The binder covers a mostly helical patch on the N-terminal domain of a DjlA co-chaperone protein from Chitinophagaceae. Hydrophobic side chains run through the patch, with acidic and basic residues around them and short loops alongside. Against this surface lie two helices of an 83-residue minibinder.

Target sequence: MITTGITTKEEAICHLFLHCCYKDGDFKEKELDFVSGLFVALDLHATLNFKEQVVQYRNYKNLITDEHEYLTALVKQINPVHAYALYSYCAEIVLSDARLELLEEKLLQTLGGILDISTDMQQSFTALITQRKAVELEKIF

Starting binder: SKEERERREARQIRKFERFMSQVFEVMEDNLREEAEEEGASPEETERALEELRRRFAVIFRRHRRVLLRQIKRERRREEAREQ

Backbone model:
């Protein structure tokens, strides 16, 4: 299994965030800014070598054939207490430019299902985040 | 003790700096790969790298402020417990 080398909660969180960043092959400055801030806020930087984690993810990302199985394995390792928060951080990464592409939408739907978050709640999270990102880009309410 | 707290805080700052350096290296590598794929000249690539460094410096300072605030809050909580 491609997740065999992901043995800690911190590693699983890191790889989930990296998967969100790299879903469409674009890794933009805004995404890295948000993710690096989140790493510091969650103290993930203290226990991980970020560059090594990026290398590991890039080595296997093209071998992910069953995204549902992959995300299920990561979520089991994370064993989240705050599923809504985890989903919302992933959605924020995916929606960094206020747009949602088909593959990113599928990722969030799959993750939401694994986390047992209703579709209504998922739509509320993505709508709120989309609106916030639009305000940030347009500089107006 | 005060000395142990100061060592711990110094380690936190060093780990943060190492992490941010790794983040920058990832960004730099990505930019070089993108420039090569697009056929950018060496001058265009270096200009893009210099702009990345300026923007990263802003990000670095912002995240550093967040970390230092967390360290200060932890210090205050420890001092309150010692009271």
């Amino acid at each position: 299994m491609i997740t065999t080398g992901i043995t800690t909660k911190e590693e699983a969180i890191c790889h989930l965030f990296l998967h969100c960043c790299y879903k469409d092959g674009d890794f933009k400055e805004k995404e890295l800014d948000f993710v690096s801030g989140l790493f510091v806020a969650l103290d993930l930087h203290a226990t991980l070598n970020f560059k090594e984690q990026v290398v590991q993810y890039r080595n296997y990302k093209n071998l992910i054939t069953d995204e549902h199985e992959y995300l299920t394995a990561l979520v089991k390792q994370i064993n989240p207490v705050h599923a809504y928060a985890l989903y919302s951080y992933c959605a924020e990464i995916v929606l960094s430019d206020a747009r949602l592409e088909l593959l990113e939408e599928k990722l969030l739907q799959t993750l939401g299902g694994i986390l047992d978050i209703s579709t209504d709640m998922q739509q509320s999270f993505t709508a709120l985040i989309t609106q916030r990102k639009a305000v940030e880009l347009e500089k107006i309410f | 003790s005060k000395e142990e707290r100061e060592r711990r805080e110094a380690r936190q700052i060093r780990k943060f700096e190492r992490f941010m350096s790794q983040v920058f290296e990832v960004m730099e590598d990505n930019l070089r790969e993108e420039a090569e794929e697009e056929g950018a000249s060496p001058e265009e690539t270096e200009r893009a790298l210099e702009e990345l460094r300026r923007r990263f410096a802003v990000i670095f300072r912002r995240h550093r402020r967040v970390l230092l605030r967390q360290i200060k809050r932890e210090r205050r909580r420890e001092e309150a417990r010692e009271q």

The complexes here are models, and the outcomes are predicted from them rather than measured. Every change is made in the binder, and each mutant is compared with the current lead, initially the starting design.

Q: What happens with phenylalanine 19 to tyrosine and isoleucine 59 to threonine?

A: The modelled interaction gets stronger. On the binder's first helix, Tyr19 keeps the old ring's contacts with target Ser36, Phe39, Val40, His45 and Phe50, and adds a hydrogen bond to the Ser36 backbone. On the second helix, Thr59 hydrogen-bonds to target Asp33, which isoleucine only touched. Either new hydroxyl could be responsible. This mutant becomes the current lead.

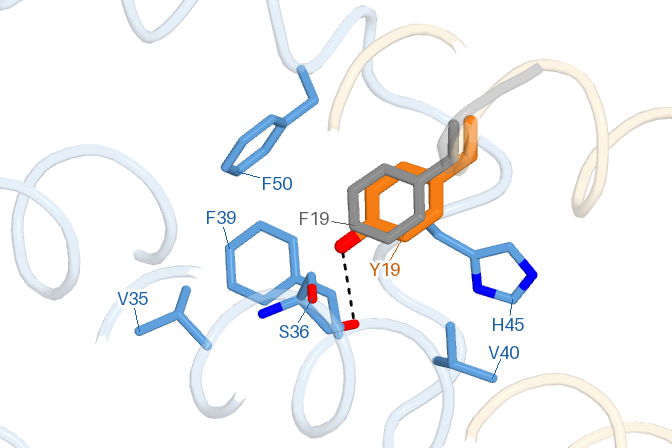
Phenylalanine 19 (old side chain, gray) to tyrosine (new, orange), with target residues including Ser36, Val40 and Phe50 in blue. These views use one predicted model apiece and draw its polar contacts as dashes; only those that persist from model to model count as bonds in the text.

Q: How about phenylalanine 16 to asparagine with glutamate 25 to glutamine?

A: The pair is expected to hurt badly. In the first helix, Phe16 rested on target Val40, which the small, polar asparagine only grazes. Gln25 trades a salt bridge with target Lys51 for a hydrogen bond. Both losses could contribute.

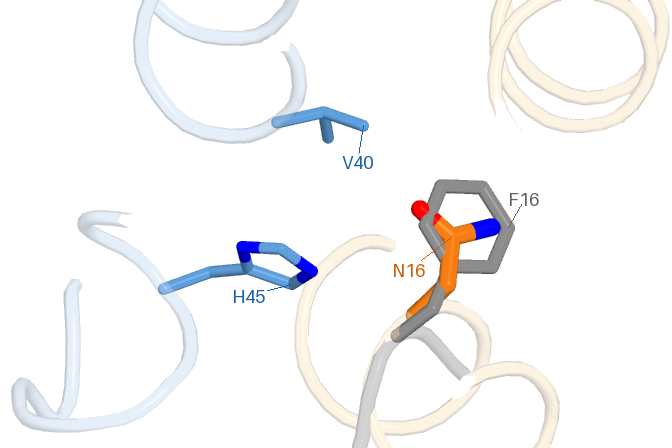
Phenylalanine 16 to asparagine, with target Val40 and His45.

Q: What does leucine 67 to histidine do?

A: It weakens the modelled interaction. From the second helix, leucine only brushed target Val40 and His45, while histidine sits against Val40. A polar ring may suit that greasy neighbor poorly, though the contacts give no clear explanation.

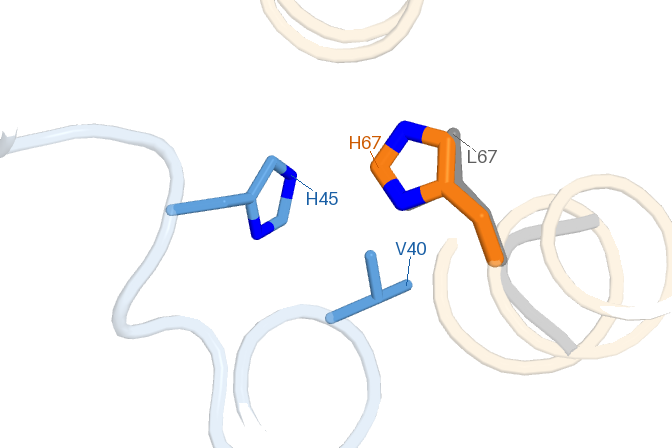
Leucine 67 to histidine, with target Val40 and His45.

Q: And arginine 62 to tyrosine?

A: The modelled interaction gets much weaker. Arg62, on the second helix, formed a salt bridge with target Asp33, whereas tyrosine finds no lasting partner. The binder's Tyr19 also loses its hydrogen bond. The acidic Asp33 seems to favor a positive charge opposite it.

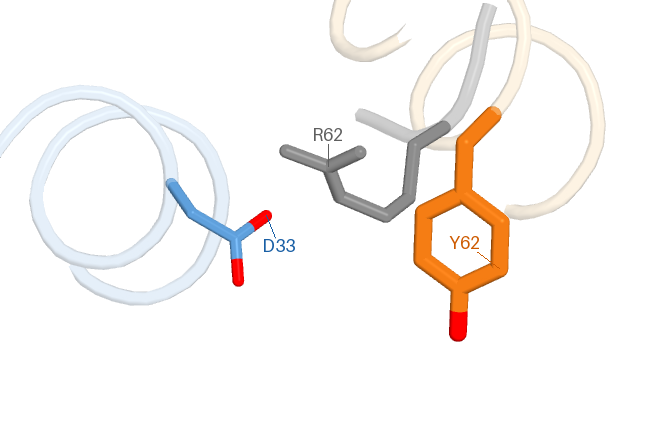
Arginine 62 to tyrosine, with target Asp33.

Q: How does phenylalanine 16 to glutamine fare?

A: A large drop in binding is predicted. Like asparagine, glutamine hardly reaches target Val40 and His45. This time position 16 changes alone, which suggests that the phenylalanine's hydrophobic cover over Val40 matters in its own right.

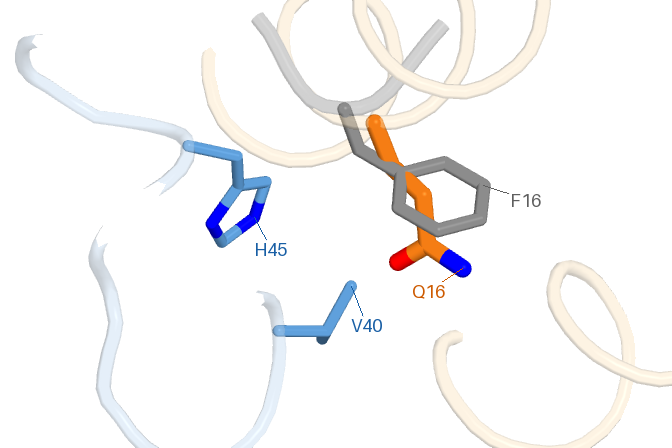
Phenylalanine 16 to glutamine, with target Val40 and His45.

Q: What about glutamine 22 to leucine with histidine 63 to phenylalanine?

A: Together they are expected to hurt severely, and the model cannot place the binder reliably. In the current lead, Gln22 on the first helix hydrogen-bonds to the backbone of target Phe50. His63 on the second bonds to target Ser36 and the backbone of Asp33 and Gly37. Neither replacement side chain can make such bonds, but the blame cannot be divided.

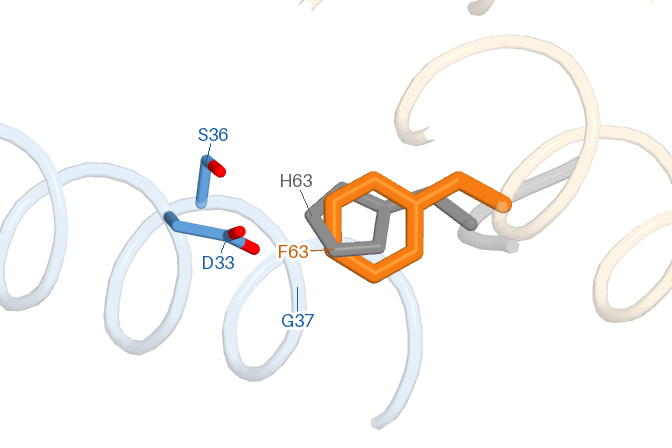
Histidine 63 to phenylalanine, laid onto the earlier design's pose, with target Asp33, Ser36 and Gly37.

Q: What follows from tyrosine 19 to asparagine?

A: Modelled binding weakens. Tyrosine reached target Ser36, Phe39, Val40, His45 and Phe50, but asparagine retains only His45 and loses the backbone hydrogen bond. A polar group seems to be a poor substitute without the large ring that fills this spot.

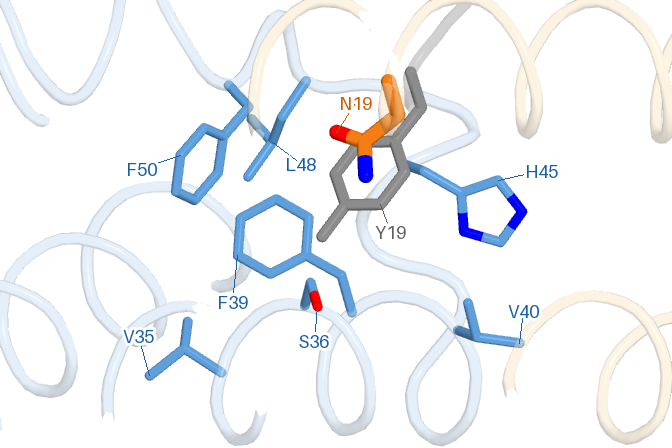
Tyrosine 19 to asparagine, with target residues including Ser36, Phe39, Val40, His45 and Phe50.

Q: How do arginine 55 to tyrosine and arginine 62 to glycine work together?

A: They are expected to hurt. The second helix gives up its salt bridges from Arg55 to target Glu29 and from Arg62 to target Asp33. Tyr55 still leans on Glu29 and adds a hydrogen bond to Asp33, while Gly62 holds nothing. This acidic stretch probably misses the positive charge.

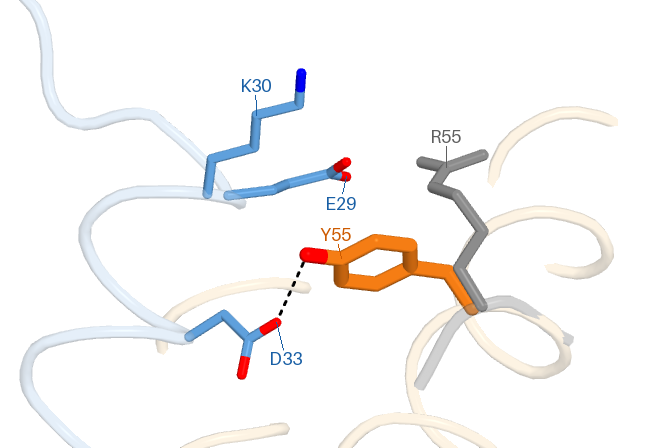
Arginine 55 to tyrosine, with target Glu29, Lys30 and Asp33.

Q: What is the effect of methionine 27 to serine?

A: The modelled interaction weakens sharply. Methionine stretched from the first helix to target Glu29 and Leu32, while serine just skims target Phe27 and Leu32. It is probably too short and polar to fill that space.

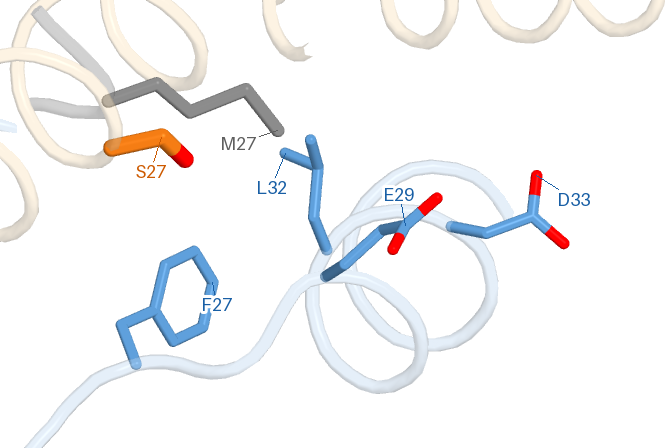
Methionine 27 to serine, with target Phe27, Glu29, Leu32 and Asp33.

Q: What if we combine phenylalanine 16 to tyrosine with valine 26 to methionine?

A: Predicted binding falls steeply, and no trustworthy binding arrangement emerges. Val26, on the first helix, nestled among target Leu32, Phe50, Lys51 and Val54, where methionine may be too long. Tyr16 could also bring an unwelcome hydroxyl near target Val40. Both explanations remain guesses.

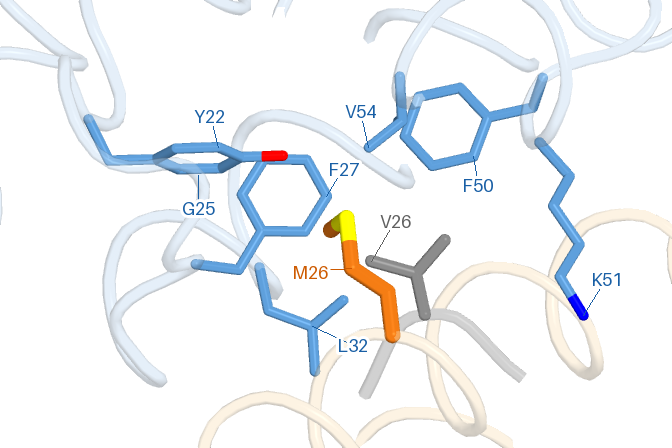
Valine 26 to methionine, with target residues including Leu32, Phe50, Lys51 and Val54.

Q: What comes of lysine 15 to arginine?

A: This change is expected to hurt. The first-helix lysine made only glancing contact with target Ala46, and arginine makes no consistent contact. So small a difference does not explain the result well.

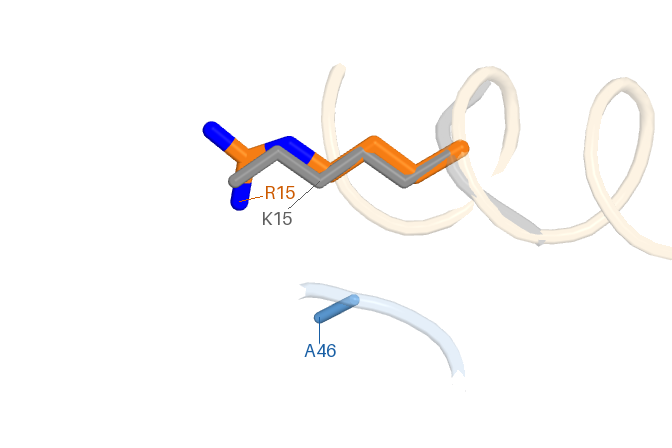
Lysine 15 to arginine, with target Ala46.

Q: And arginine 55 to histidine?

A: The modelled interaction gets weaker. Histidine still touches target Glu29, but this shorter, mostly uncharged side chain forms no salt bridge. Binder Val26 also loses contact with target Leu32. It is unclear whether either loss accounts for the outcome.

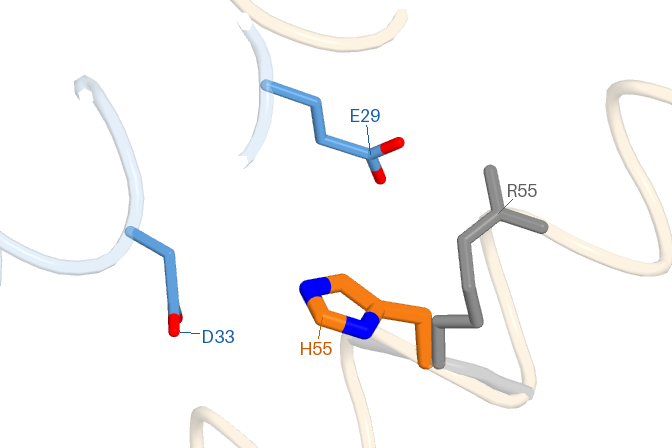
Arginine 55 to histidine, with target Glu29 and Asp33.

Q: How does methionine 27 to isoleucine compare?

A: It is expected to hurt a great deal. Isoleucine keeps target Leu32 and picks up target Phe27, but lets go of Glu29. Taken with the serine result, this suggests that methionine's reach and flexibility matter, beyond simple hydrophobicity.

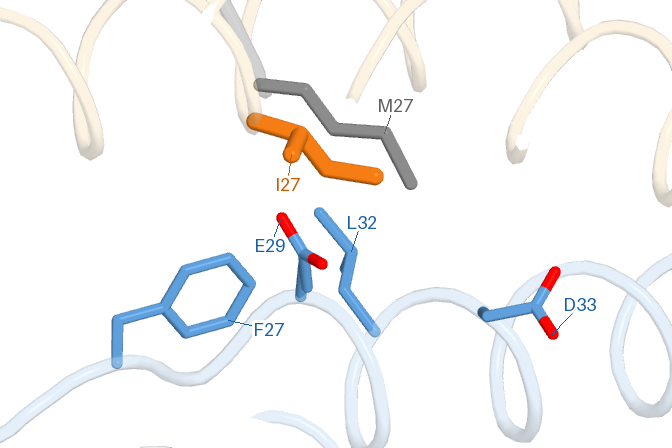
Methionine 27 to isoleucine, with target Phe27, Glu29, Leu32 and Asp33.

Q: What about lysine 15 to arginine with glutamine 22 to asparagine?

A: Modelled binding becomes far weaker. Arg15 only grazes target His45. Asn22, a carbon shorter than glutamine, touches target Lys51 but loses Asn49 and the hydrogen bond to the Phe50 backbone. Arg15 alone was predicted to cost less, so shortening position 22 probably adds to the damage.

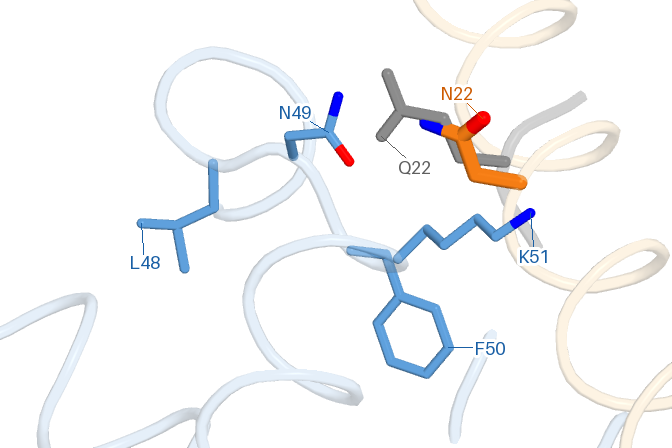
Glutamine 22 to asparagine, with target Leu48, Asn49, Phe50 and Lys51.

Q: What does arginine 62 to glycine do by itself?

A: The modelled interaction gets much weaker. As with tyrosine here, the salt bridge to target Asp33 disappears, and glycine may also loosen the helix. The predicted loss was milder alongside Tyr55, whose hydrogen bond to Asp33 perhaps compensated in part.

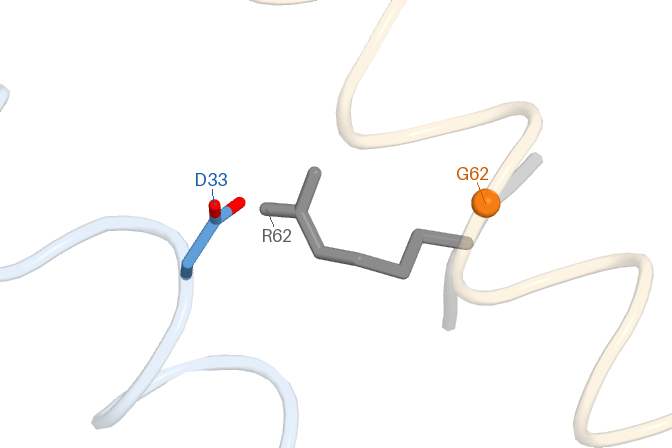
Arginine 62 to glycine, with target Asp33.

Q: How about aspartate 29 to glutamine with arginine 55 to asparagine?

A: Predicted binding is about the same, so the current lead stays. Binder Asp29, on the first helix, had a salt bridge with target Lys51, while Gln29 only brushes target Arg58. Asn55 gives up the bridge to target Glu29. The contacts do not explain this tolerance, but it suggests that the histidine at 55 did more than remove a charge.

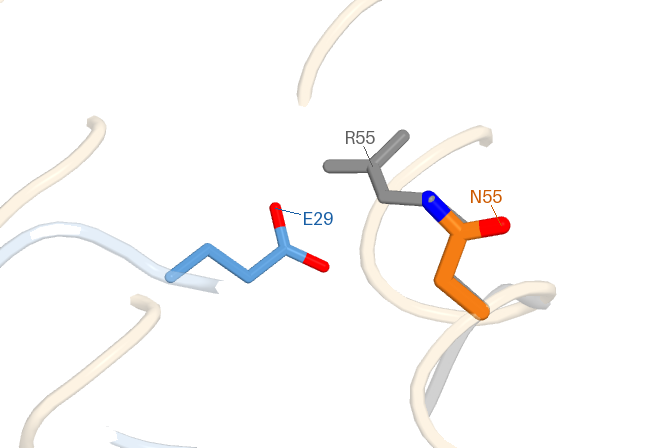
Arginine 55 to asparagine, with target Glu29.

Q: What happens with valine 23 to isoleucine and glutamate 25 to tyrosine?

A: The pair is expected to hurt greatly, and the binder's placement becomes uncertain. Val23 sat on the first helix against target Ser36 and Phe50, where extra bulk may not fit. Tyr25 cannot reproduce glutamate's salt bridge with target Lys51. Either could be the cause.

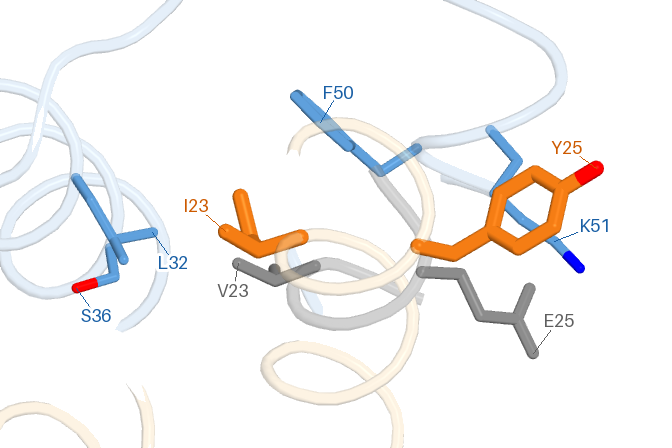
Valine 23 to isoleucine and glutamate 25 to tyrosine, with target Leu32, Ser36, Phe50 and Lys51.

Q: What about lysine 15 to glutamine?

A: The modelled interaction strengthens. Glutamine settles against target Ala46, which lysine only skimmed, although binder Tyr19 loses contact with target Phe39. Given the arginine result, a shorter, neutral side chain seems to suit this loop better than a long, positive one. This mutant is now the current lead.

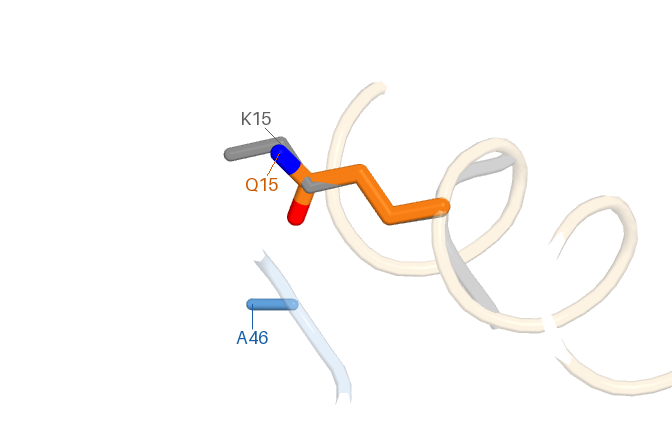
Lysine 15 to glutamine, with target Ala46.

Q: What is the effect of asparagine 30 to leucine with threonine 59 to methionine?

A: They are expected to help. On the first helix, Asn30 hydrogen-bonded to target Arg58 and the Phe27 backbone, whereas leucine lies against Phe27, a natural hydrophobic partner. Met59 touches target Asp33 without threonine's hydrogen bond, and binder His63 gains one to Asp33. Better packing may outweigh the lost bonds, though neither change can be credited alone. Both are carried forward.

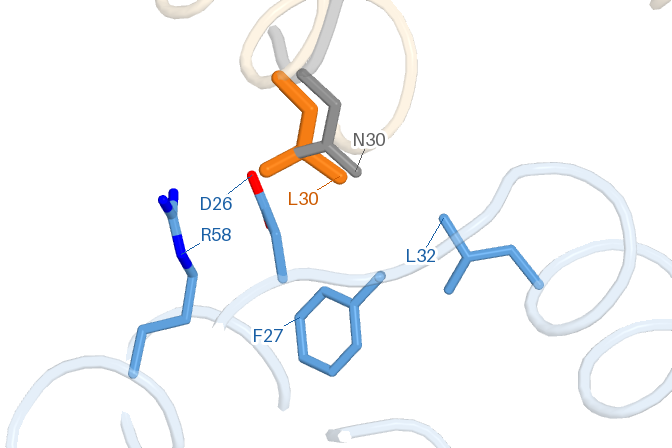
Asparagine 30 to leucine, with target Asp26, Phe27, Leu32 and Arg58.

That mutant is the best design overall. It differs from the start at Gln15, Tyr19, Leu30 and Met59, and its confidently modelled interaction is far stronger.

Final binder: SKEERERREARQIRQFERYMSQVFEVMEDLLREEAEEEGASPEETERALEELRRRFAVMFRRHRRVLLRQIKRERRREEAREQ

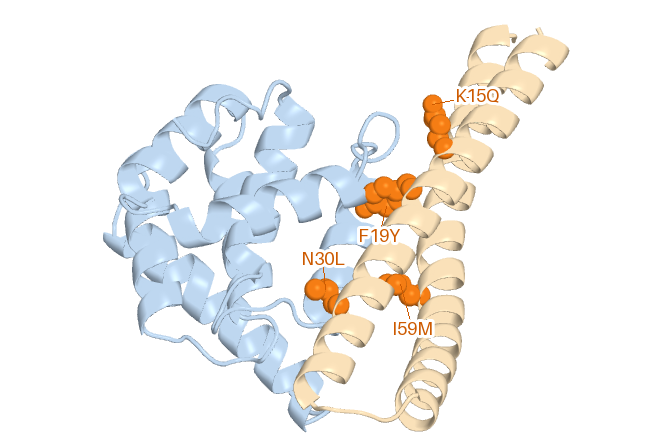
The final complex, with the target pale blue, the binder pale orange and side chains that differ from the start as orange spheres.

So what does this target want? The predictions favor a hydrophobic center on the binder's first helix: Phe16 over target Val40, a large aromatic side chain at 19 between target Ser36 and Phe50, and a long, flexible Met27 reaching target Glu29. Compact valines at 23 and 26 and a leucine at 30 also appear to fit, though these positions changed only in pairs.

Around that center, the models favor well-placed polar groups on the binder: Arg62 opposite target Asp33, a neutral Gln15 beside target Ala46, and Gln22 reaching the target's Phe50 backbone. With less direct evidence, they also support keeping His63 near target Ser36 and Glu25 opposite target Lys51. Position 59 can do without a hydrogen bond, and the salt bridges from binder positions 29 and 55 could be given up together.

The predictions argue against polar amides at binder positions 16 and 19, serine or isoleucine at 27, arginine at 15, histidine at 55 or 67, and above all giving up the arginine at 62.